Engineer: What surface does this nanobody cover on its target, a bacterial protein containing the L25 domain of ribosomal protein bL25?

Analyst: A patch of strands and neighbouring loops. All structures and outcomes here are computed by a model and remain unverified by measurement.

Engineer: The target sequence is: MTERVLTAWVRSCQEIGTRPSRRLRRQGFIPAVVYGKSVPNGNLPIKLDASEVRKVLGPTIPELKIPVRLRVHMGDDVLEFDTVLQEVQWDPMRLDYRHLDFFVPAIAEEKAQPEELAPAA

The starting nanobody is: QVQLVESGGGLVQAGGSLRLSCAASGITFDIFRMAWYRQDPGKQRALVARILFNGNPRYDDSVKGRFTISRDNAKNTVHLQMNSLKPEDTAVYYCNAYDYLAQADYWGQGTQVTVSS

Structure prediction before any mutation:
């Protein structure tokens, strides 16, 4: 059973907007958003490595609503969100992902706890 | 305009307790990492404890088991419960907020904690 895991980083204010998003894509990143009640401010702008996205989600547009676990770097901290892939914006000229929307369902919010390993026995 | 206001400091005997509070205004509190720092005379500020938006805490080793950091996002406050205080805990304690989007720190004015032996 293969779990989809993607690494992301919070975008700074300087990385938000039309021109910064073009620069991010040229640098090999895909701008994205993760949203839901448990997400800070309900909406958190992130970026993902384009090569990793193609590896995990495929070189063509995947089915929507598939589960994806995000590992989001927030400064020195890493938080995990259990999400579903809500929307994909595709760039047909570059044959690559343009933007991704990840949604955190209410049920998955209970799993966004501090890291605690399942008991071995 | 971001403002952080500390309270709850004071003079206490060794072995006692204090509860520091920090009220934040002018920010969307739930996108900030909140922290307490301390400054000893003649030294730089050092991290005591920090707490993420979801309540995940981290402590300096010297205060683990004695101090507890907490936050109330609905009231825009963060607290530091300081138990089993030692004279070495004497310092000015500062509330800190880090804005992940602006990548900027904000500081309070500080509150004096004095622990007498």
């Amino acid at each position: 059973m293969t779990e989809r895991v993607l690494t992301a980083w919070v975008r700074s204010c300087q990385e938000i907007g039309t021109r910064p998003s073009r620069r991010l894509r040229r640098q090999g990143f895909i701008p994205a958003v993760v949203y839901g009640k448990s997400v800070p401010n309900g909406n958190l702008p992130i970026k993902l490595d384009a090569s990793e996205v193609r590896k995990v989600l495929g070189p063509t547009i995947p089915e929507l609503k598939i589960p994806v676990r995000l590992r989001v770097h927030m400064g020195d901290d890493v938080l995990e969100f259990d999400t579903v892939l809500q929307e994909v914006q595709w760039d047909p000229m570059r044959l690559d992902y343009r933007h991704l929307d990840f949604f955190v369902p209410a049920i998955a919010e209970e799993k966004a706890q501090p890291e605690e390993l399942a008991p071995a026995a | 305009q971001v403002q952080l206001v500390e309270s709850g400091g004071g003079l206490v005997q060794a072995g006692g307790s204090l509860r520091l509070s920090c009220a934040a205004s002018g920010i969307t509190f739930d996108i900030f990492r909140m922290a307490w720092y301390r400054q000893d005379p003649g030294k730089q500020r050092a991290l005591v404890a920090r707490i993420l938006f979801n309540g995940n805490p981290r402590y300096d080793d010297s205060v683990k088991g004695r101090f507890t950091i907490s936050r109330d996002n609905a009231k825009n406050t963060v607290h530091l419960q300081m138990n089993s205080l030692k004279p070495e805990d004497t310092a000015v304690y500062y509330c800190n907020a880090y804005d992940y989007l602006a990548q900027a720190d904000y500081w309070g004015q500080g509150t004096q904690v004095t622990v007498s032996s």

Numbering is sequential along each chain, with no antibody scheme. What does I31L/L101I do, in CDR1 and CDR3?

Analyst: It is predicted to be advantageous and becomes the current lead. The start has no reliable placement, whereas L31 now rests against target P40 and N41. I101 touches target C13 and P45, with a backbone-to-backbone hydrogen bond to C13. Both changes only move a side-chain branch, suggesting that shape matters.

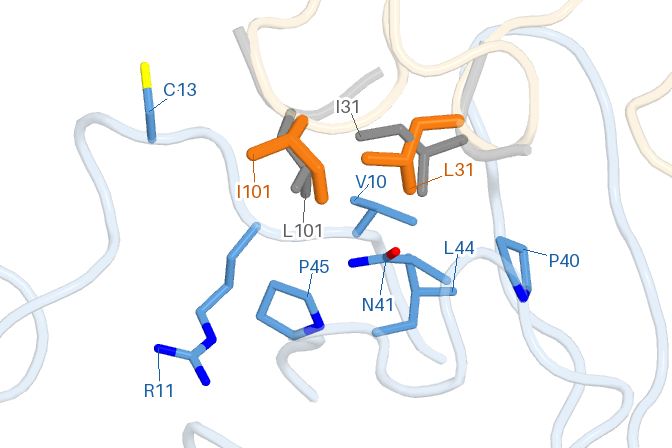
I31L/L101I near target C13, P40, N41 and P45, with old side chains gray, new ones orange and target residues blue. The close-ups each come from a single predicted structure, whose polar contacts are dashed; only those that persist from model to model count as bonds in the text.

Engineer: And R58Q/Y100Q, in CDR2 and CDR3?

Analyst: Predicted affinity decreases sharply, leaving no dependable pose. R58 only grazes target D77 in the lead, while Y100 lies against M74. Losing an aromatic ring beside methionine may be the greater cost.

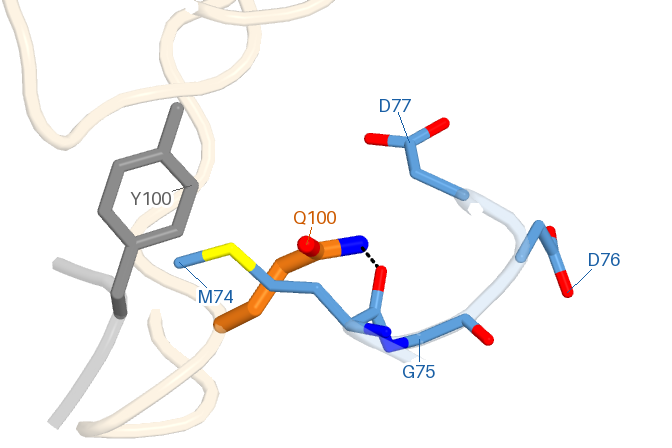
Y100Q near target M74 and D77.

Engineer: What about L31F/I101A?

Analyst: It is predicted to be very damaging, and the placement becomes uncertain. Phenylalanine may crowd target P40 and N41, while alanine offers little surface to C13 and P45.

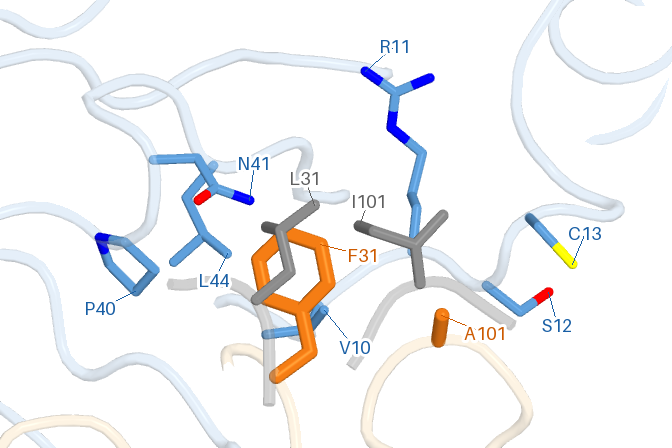
L31F/I101A near target C13, P40 and N41.

Engineer: How does F53L/R58N fare, within CDR2?

Analyst: The modelled interface deteriorates badly, with no trustworthy pose. The lead's F53 meets target P40, M74 and L79, a nonpolar group that leucine may not span. R58's faint contact with D77 is also at stake.

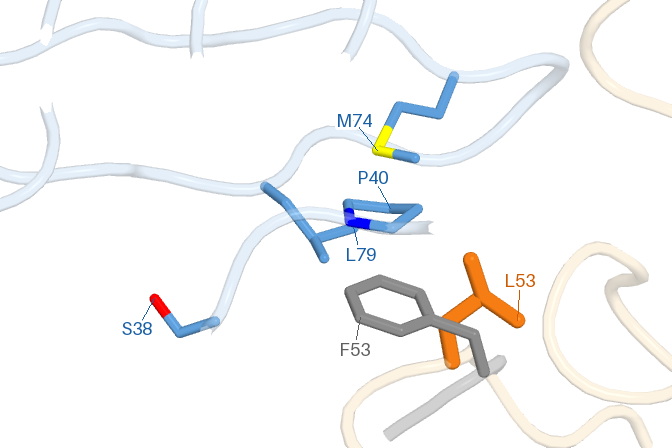
F53L laid onto the lead's pose, near target P40, M74 and L79.

Engineer: And L52I/Y98F, in CDR2 and CDR3?

Analyst: That is predicted to be harmful. The binder shifts, and position 52 keeps target L79 but leaves D77. Position 98, without its hydroxyl, loses target G75. Binder D30 replaces L31 against P40.

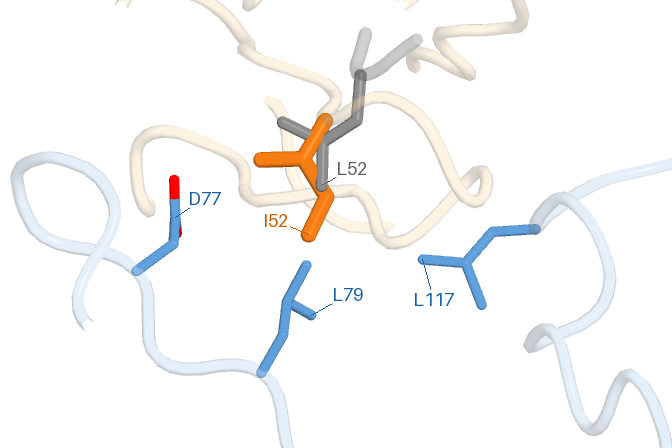
L52I near target D77 and L79.

Engineer: What happens with D30G/I101L?

Analyst: Predicted affinity falls steeply, and no convincing pose remains. D30 only brushes target P40 and N41, but glycine could loosen CDR1. Leucine also reverses the earlier change beside C13 and P45.

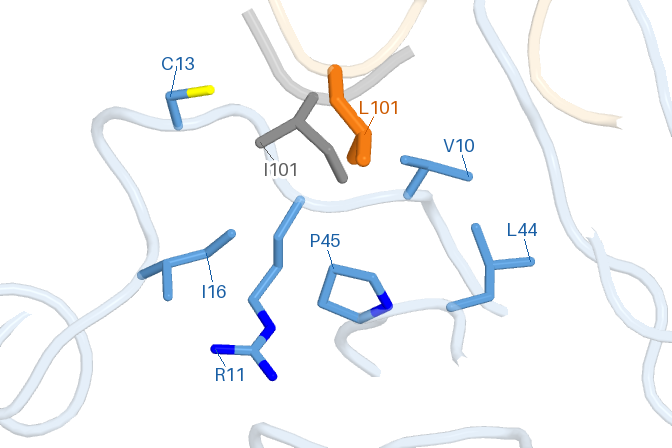
I101L near target C13 and P45.

Engineer: What about L31I/L52F?

Analyst: It is predicted to be deleterious. The pose moves, and I31 lacks leucine's steady contact with target P40 and N41, although binder D30 gains contacts there. F52 touches target D77 and P114, but both it and F53 are now off L79, perhaps because the added ring fits poorly.

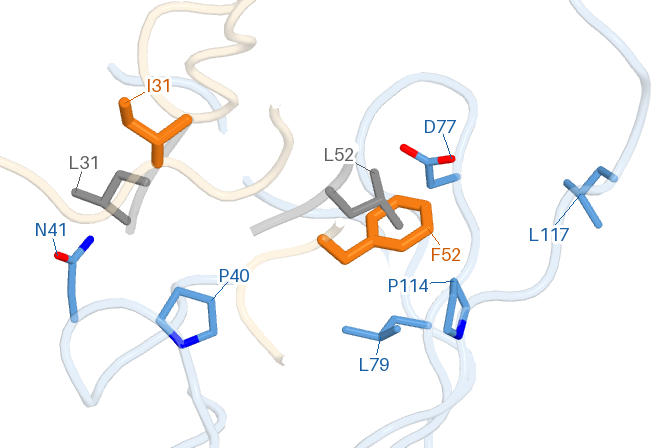
L31I/L52F near target P40, N41, D77, L79 and P114.

Engineer: And L31Q/I101Y?

Analyst: The modelled interface deteriorates. Q31 keeps target N41 but loses P40, while Y101 keeps C13 and the backbone bond but loses P45. Binder R58 reaches target L117, which apparently cannot offset leaving both nonpolar proline rings.

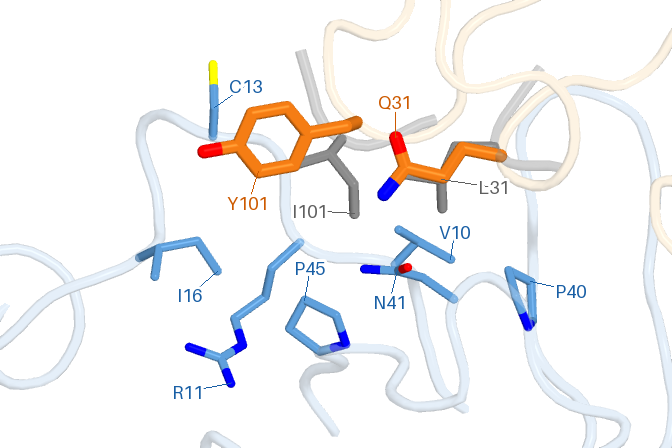
L31Q/I101Y near target C13, P40, N41 and P45.

Engineer: How about L52I/P57A, both in CDR2?

Analyst: Predicted affinity increases, making this the current lead. I52 keeps target D77 but leaves L79, and position 57 has no stable contact before or after. In the shifted pose, binder T28 meets N41, while D30 touches P40 and hydrogen bonds to N41's backbone. F53 loses L79, Y98 loses G75, and Q103 loses its bond to V10's backbone. Since L52I also appeared in a poorer design, context matters; removing proline may let CDR2 settle differently.

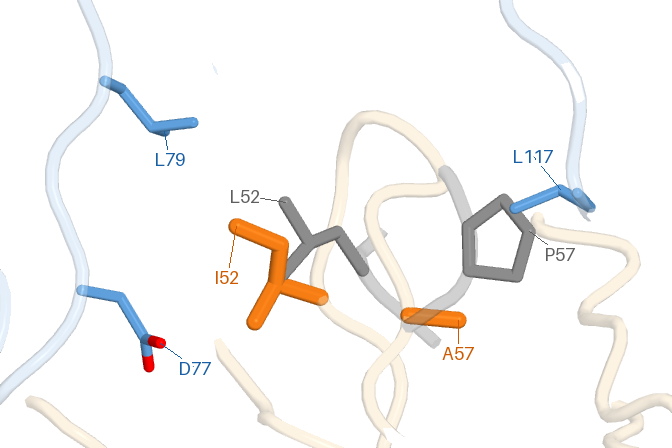
L52I/P57A near target D77 and L79.

Engineer: What does F53V/I101Y do?

Analyst: It is predicted to be severely harmful, with no reliable placement. Valine may be too short to replace F53 against target V39 and P40. Tyrosine displaces the isoleucine beside S12, C13 and P45, though an earlier design held a pose with it.

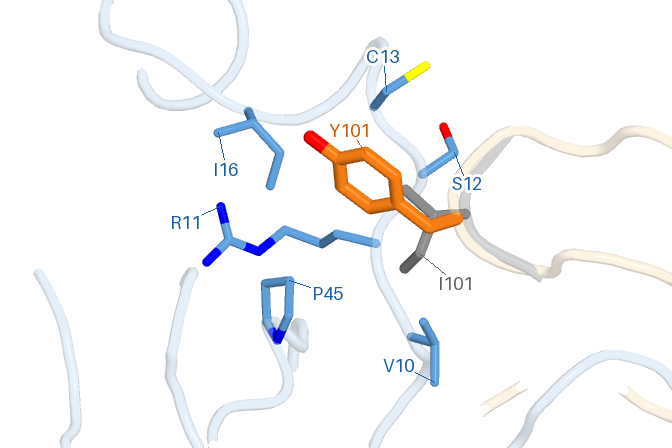
I101Y near target S12, C13 and P45.

Engineer: And T28I/F32H, in CDR1?

Analyst: The modelled interface improves, so both changes pass into the current lead. The pose shifts, but I28 touches target N41 just as threonine does, and neither residue at 32 holds a steady contact. The contacts don't explain the gain.

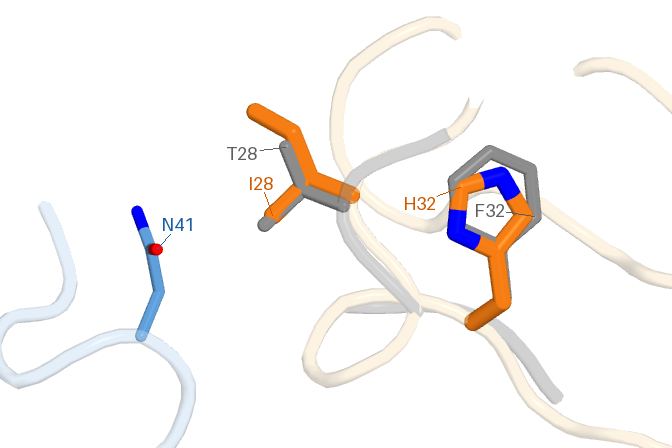
T28I/F32H near target N41.

Engineer: What about I28H/L31H?

Analyst: That is predicted to be highly deleterious, and the pose becomes unreliable. The lead's I28 and L31 both meet target N41, and L31 also covers P40. Flat, polar rings may fit this loop less well.

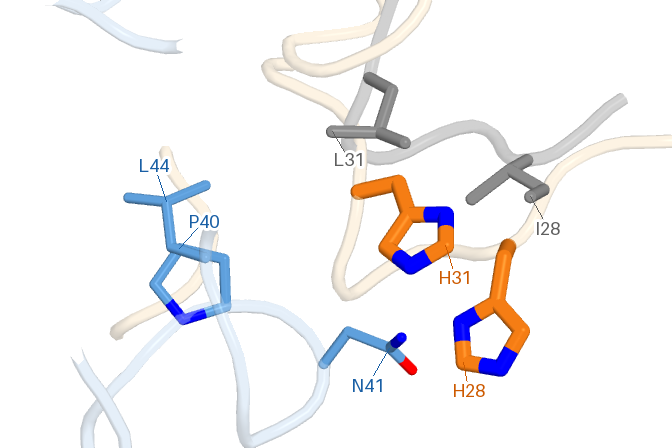
I28H/L31H near target P40 and N41.

Engineer: How does R50D/I52Y fare, in CDR2?

Analyst: Predicted affinity drops greatly, with no credible pose. R50 forms a salt bridge with target D77, which aspartate would probably repel. Tyrosine may also be too bulky where I52, in this lead, touches both D77 and L79.

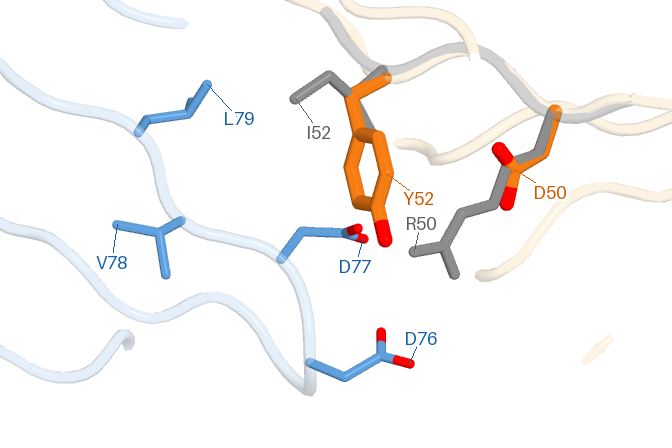
R50D/I52Y laid onto the lead's pose, near target D77 and L79.

Engineer: And D30L/I52Y?

Analyst: It is predicted to be very damaging, again without a settled placement. D30 touches target P40 and N41, and leucine's side chain cannot replace its hydrogen bond to N41's backbone. The tyrosine beside D77 and L79 could equally be responsible.

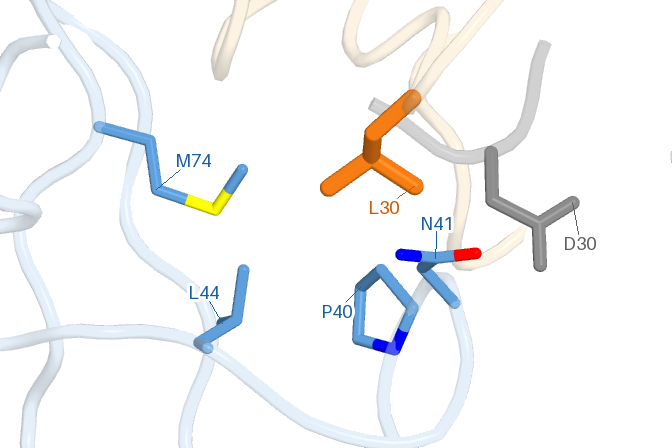
D30L laid onto the lead's pose, near target P40 and N41.

Engineer: What happens with L31R/I101S?

Analyst: The modelled interface deteriorates drastically, and the binder's position is uncertain. Arginine brings charge to target P40 and N41, while serine offers C13 and P45 only a small polar group. Both probably sacrifice nonpolar contact.

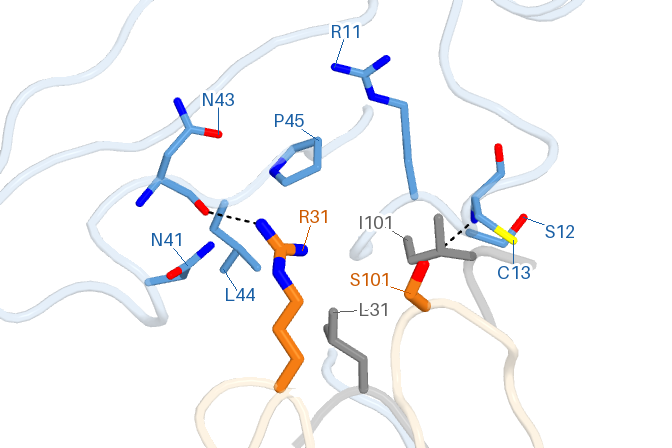
L31R/I101S near target C13, N41 and P45.

Engineer: And F53H/I101L?

Analyst: Predicted affinity decreases. F53 spans target S38, V39 and P40, but H53 keeps only P40. L101 retains P45 and the backbone bond, yet no longer nestles against C13. As the pose shifts, binder Y98 regains G75, but D30 loses N41 and N54 loses L79.

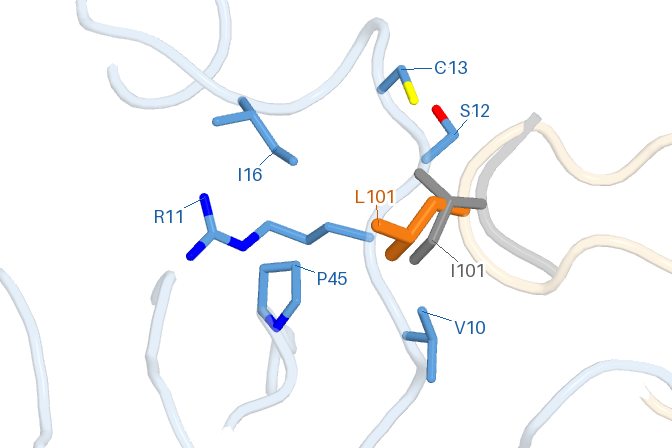
I101L near target C13 and P45.

Engineer: What about L31G/F53L?

Analyst: It is predicted to be strongly harmful, leaving no dependable pose. Glycine removes the side chain against target P40 and N41, and leucine removes the ring along S38 to P40. That probably weakens the hold on one loop from two directions.

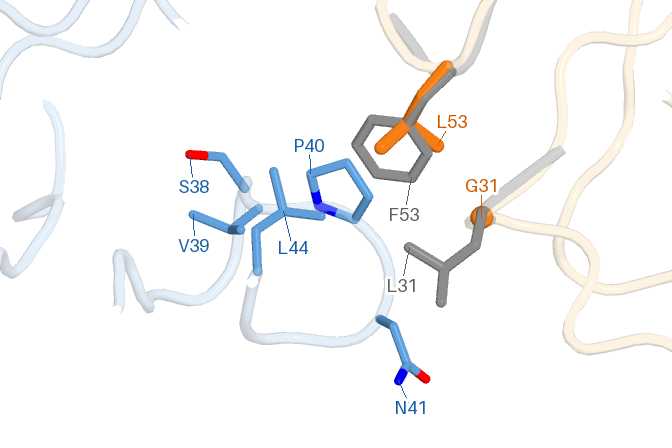
L31G/F53L laid onto the lead's pose, near target S38, V39, P40 and N41.

Engineer: How about F53W/I101S?

Analyst: Predicted affinity plunges, and no convincing placement emerges. Tryptophan may be too large beside target S38 to P40, but serine's lack of bulk at C13 and P45 could be enough to explain it.

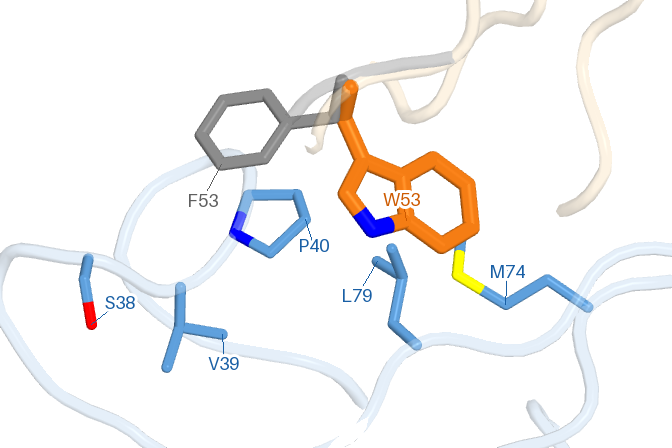
F53W laid onto the lead's pose, near target S38, V39 and P40.

Engineer: And I28R/I52P?

Analyst: That is predicted to be severely deleterious. R28 keeps target N41 and adds a hydrogen bond, but P52 only skims D77 and L79. The binder shifts: Y98 gains G75, while D30 loses P40, N54 loses L79, and Y100 loses its hydrogen bond to D77. Proline may distort CDR2.

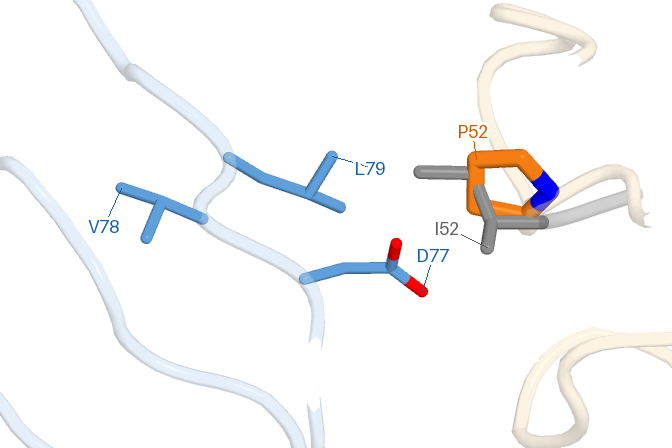
I52P near target D77 and L79.

Engineer: Which design is best overall?

Analyst: The one carrying T28I/I31L/F32H/L52I/P57A/L101I. It is predicted to be far better than the start, with moderate confidence in its interface.

Its sequence is: QVQLVESGGGLVQAGGSLRLSCAASGIIFDLHRMAWYRQDPGKQRALVARIIFNGNARYDDSVKGRFTISRDNAKNTVHLQMNSLKPEDTAVYYCNAYDYIAQADYWGQGTQVTVSS

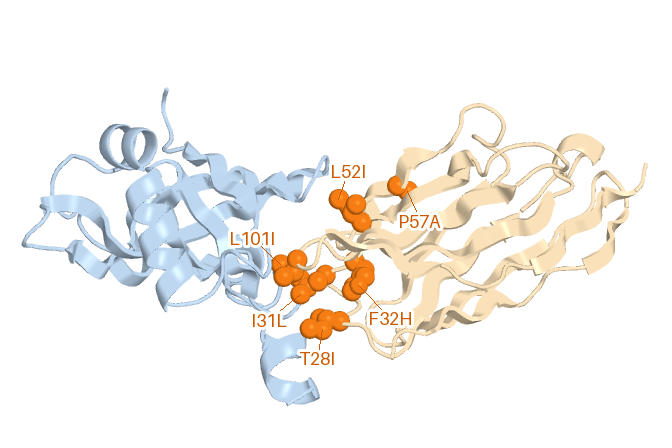
The whole final complex, target pale blue and binder pale orange, with side chains that differ from the start as orange spheres.

Engineer: So what does this target want from a binder?

Analyst: Changes came in pairs, so individual preferences are inferences. Along the target loop from S38 to N41, the predictions favor phenylalanine at binder position 53, leucine at 31, isoleucine at 28, and aspartate at 30 to bond to N41's backbone. At target C13 and P45, they favor isoleucine at 101, which combines nonpolar contact with a backbone bond.

Target D77 is met by salt bridges from binder R33 and R50, and by a hydrogen bond from Y100, whose ring also covers M74. Binder I52, favored in the company of A57, joins N54 against target L79. The predictions argue against negative charge facing D77, aromatics or proline at 52, and smaller, bulkier or more polar replacements at 31, 53 and 101.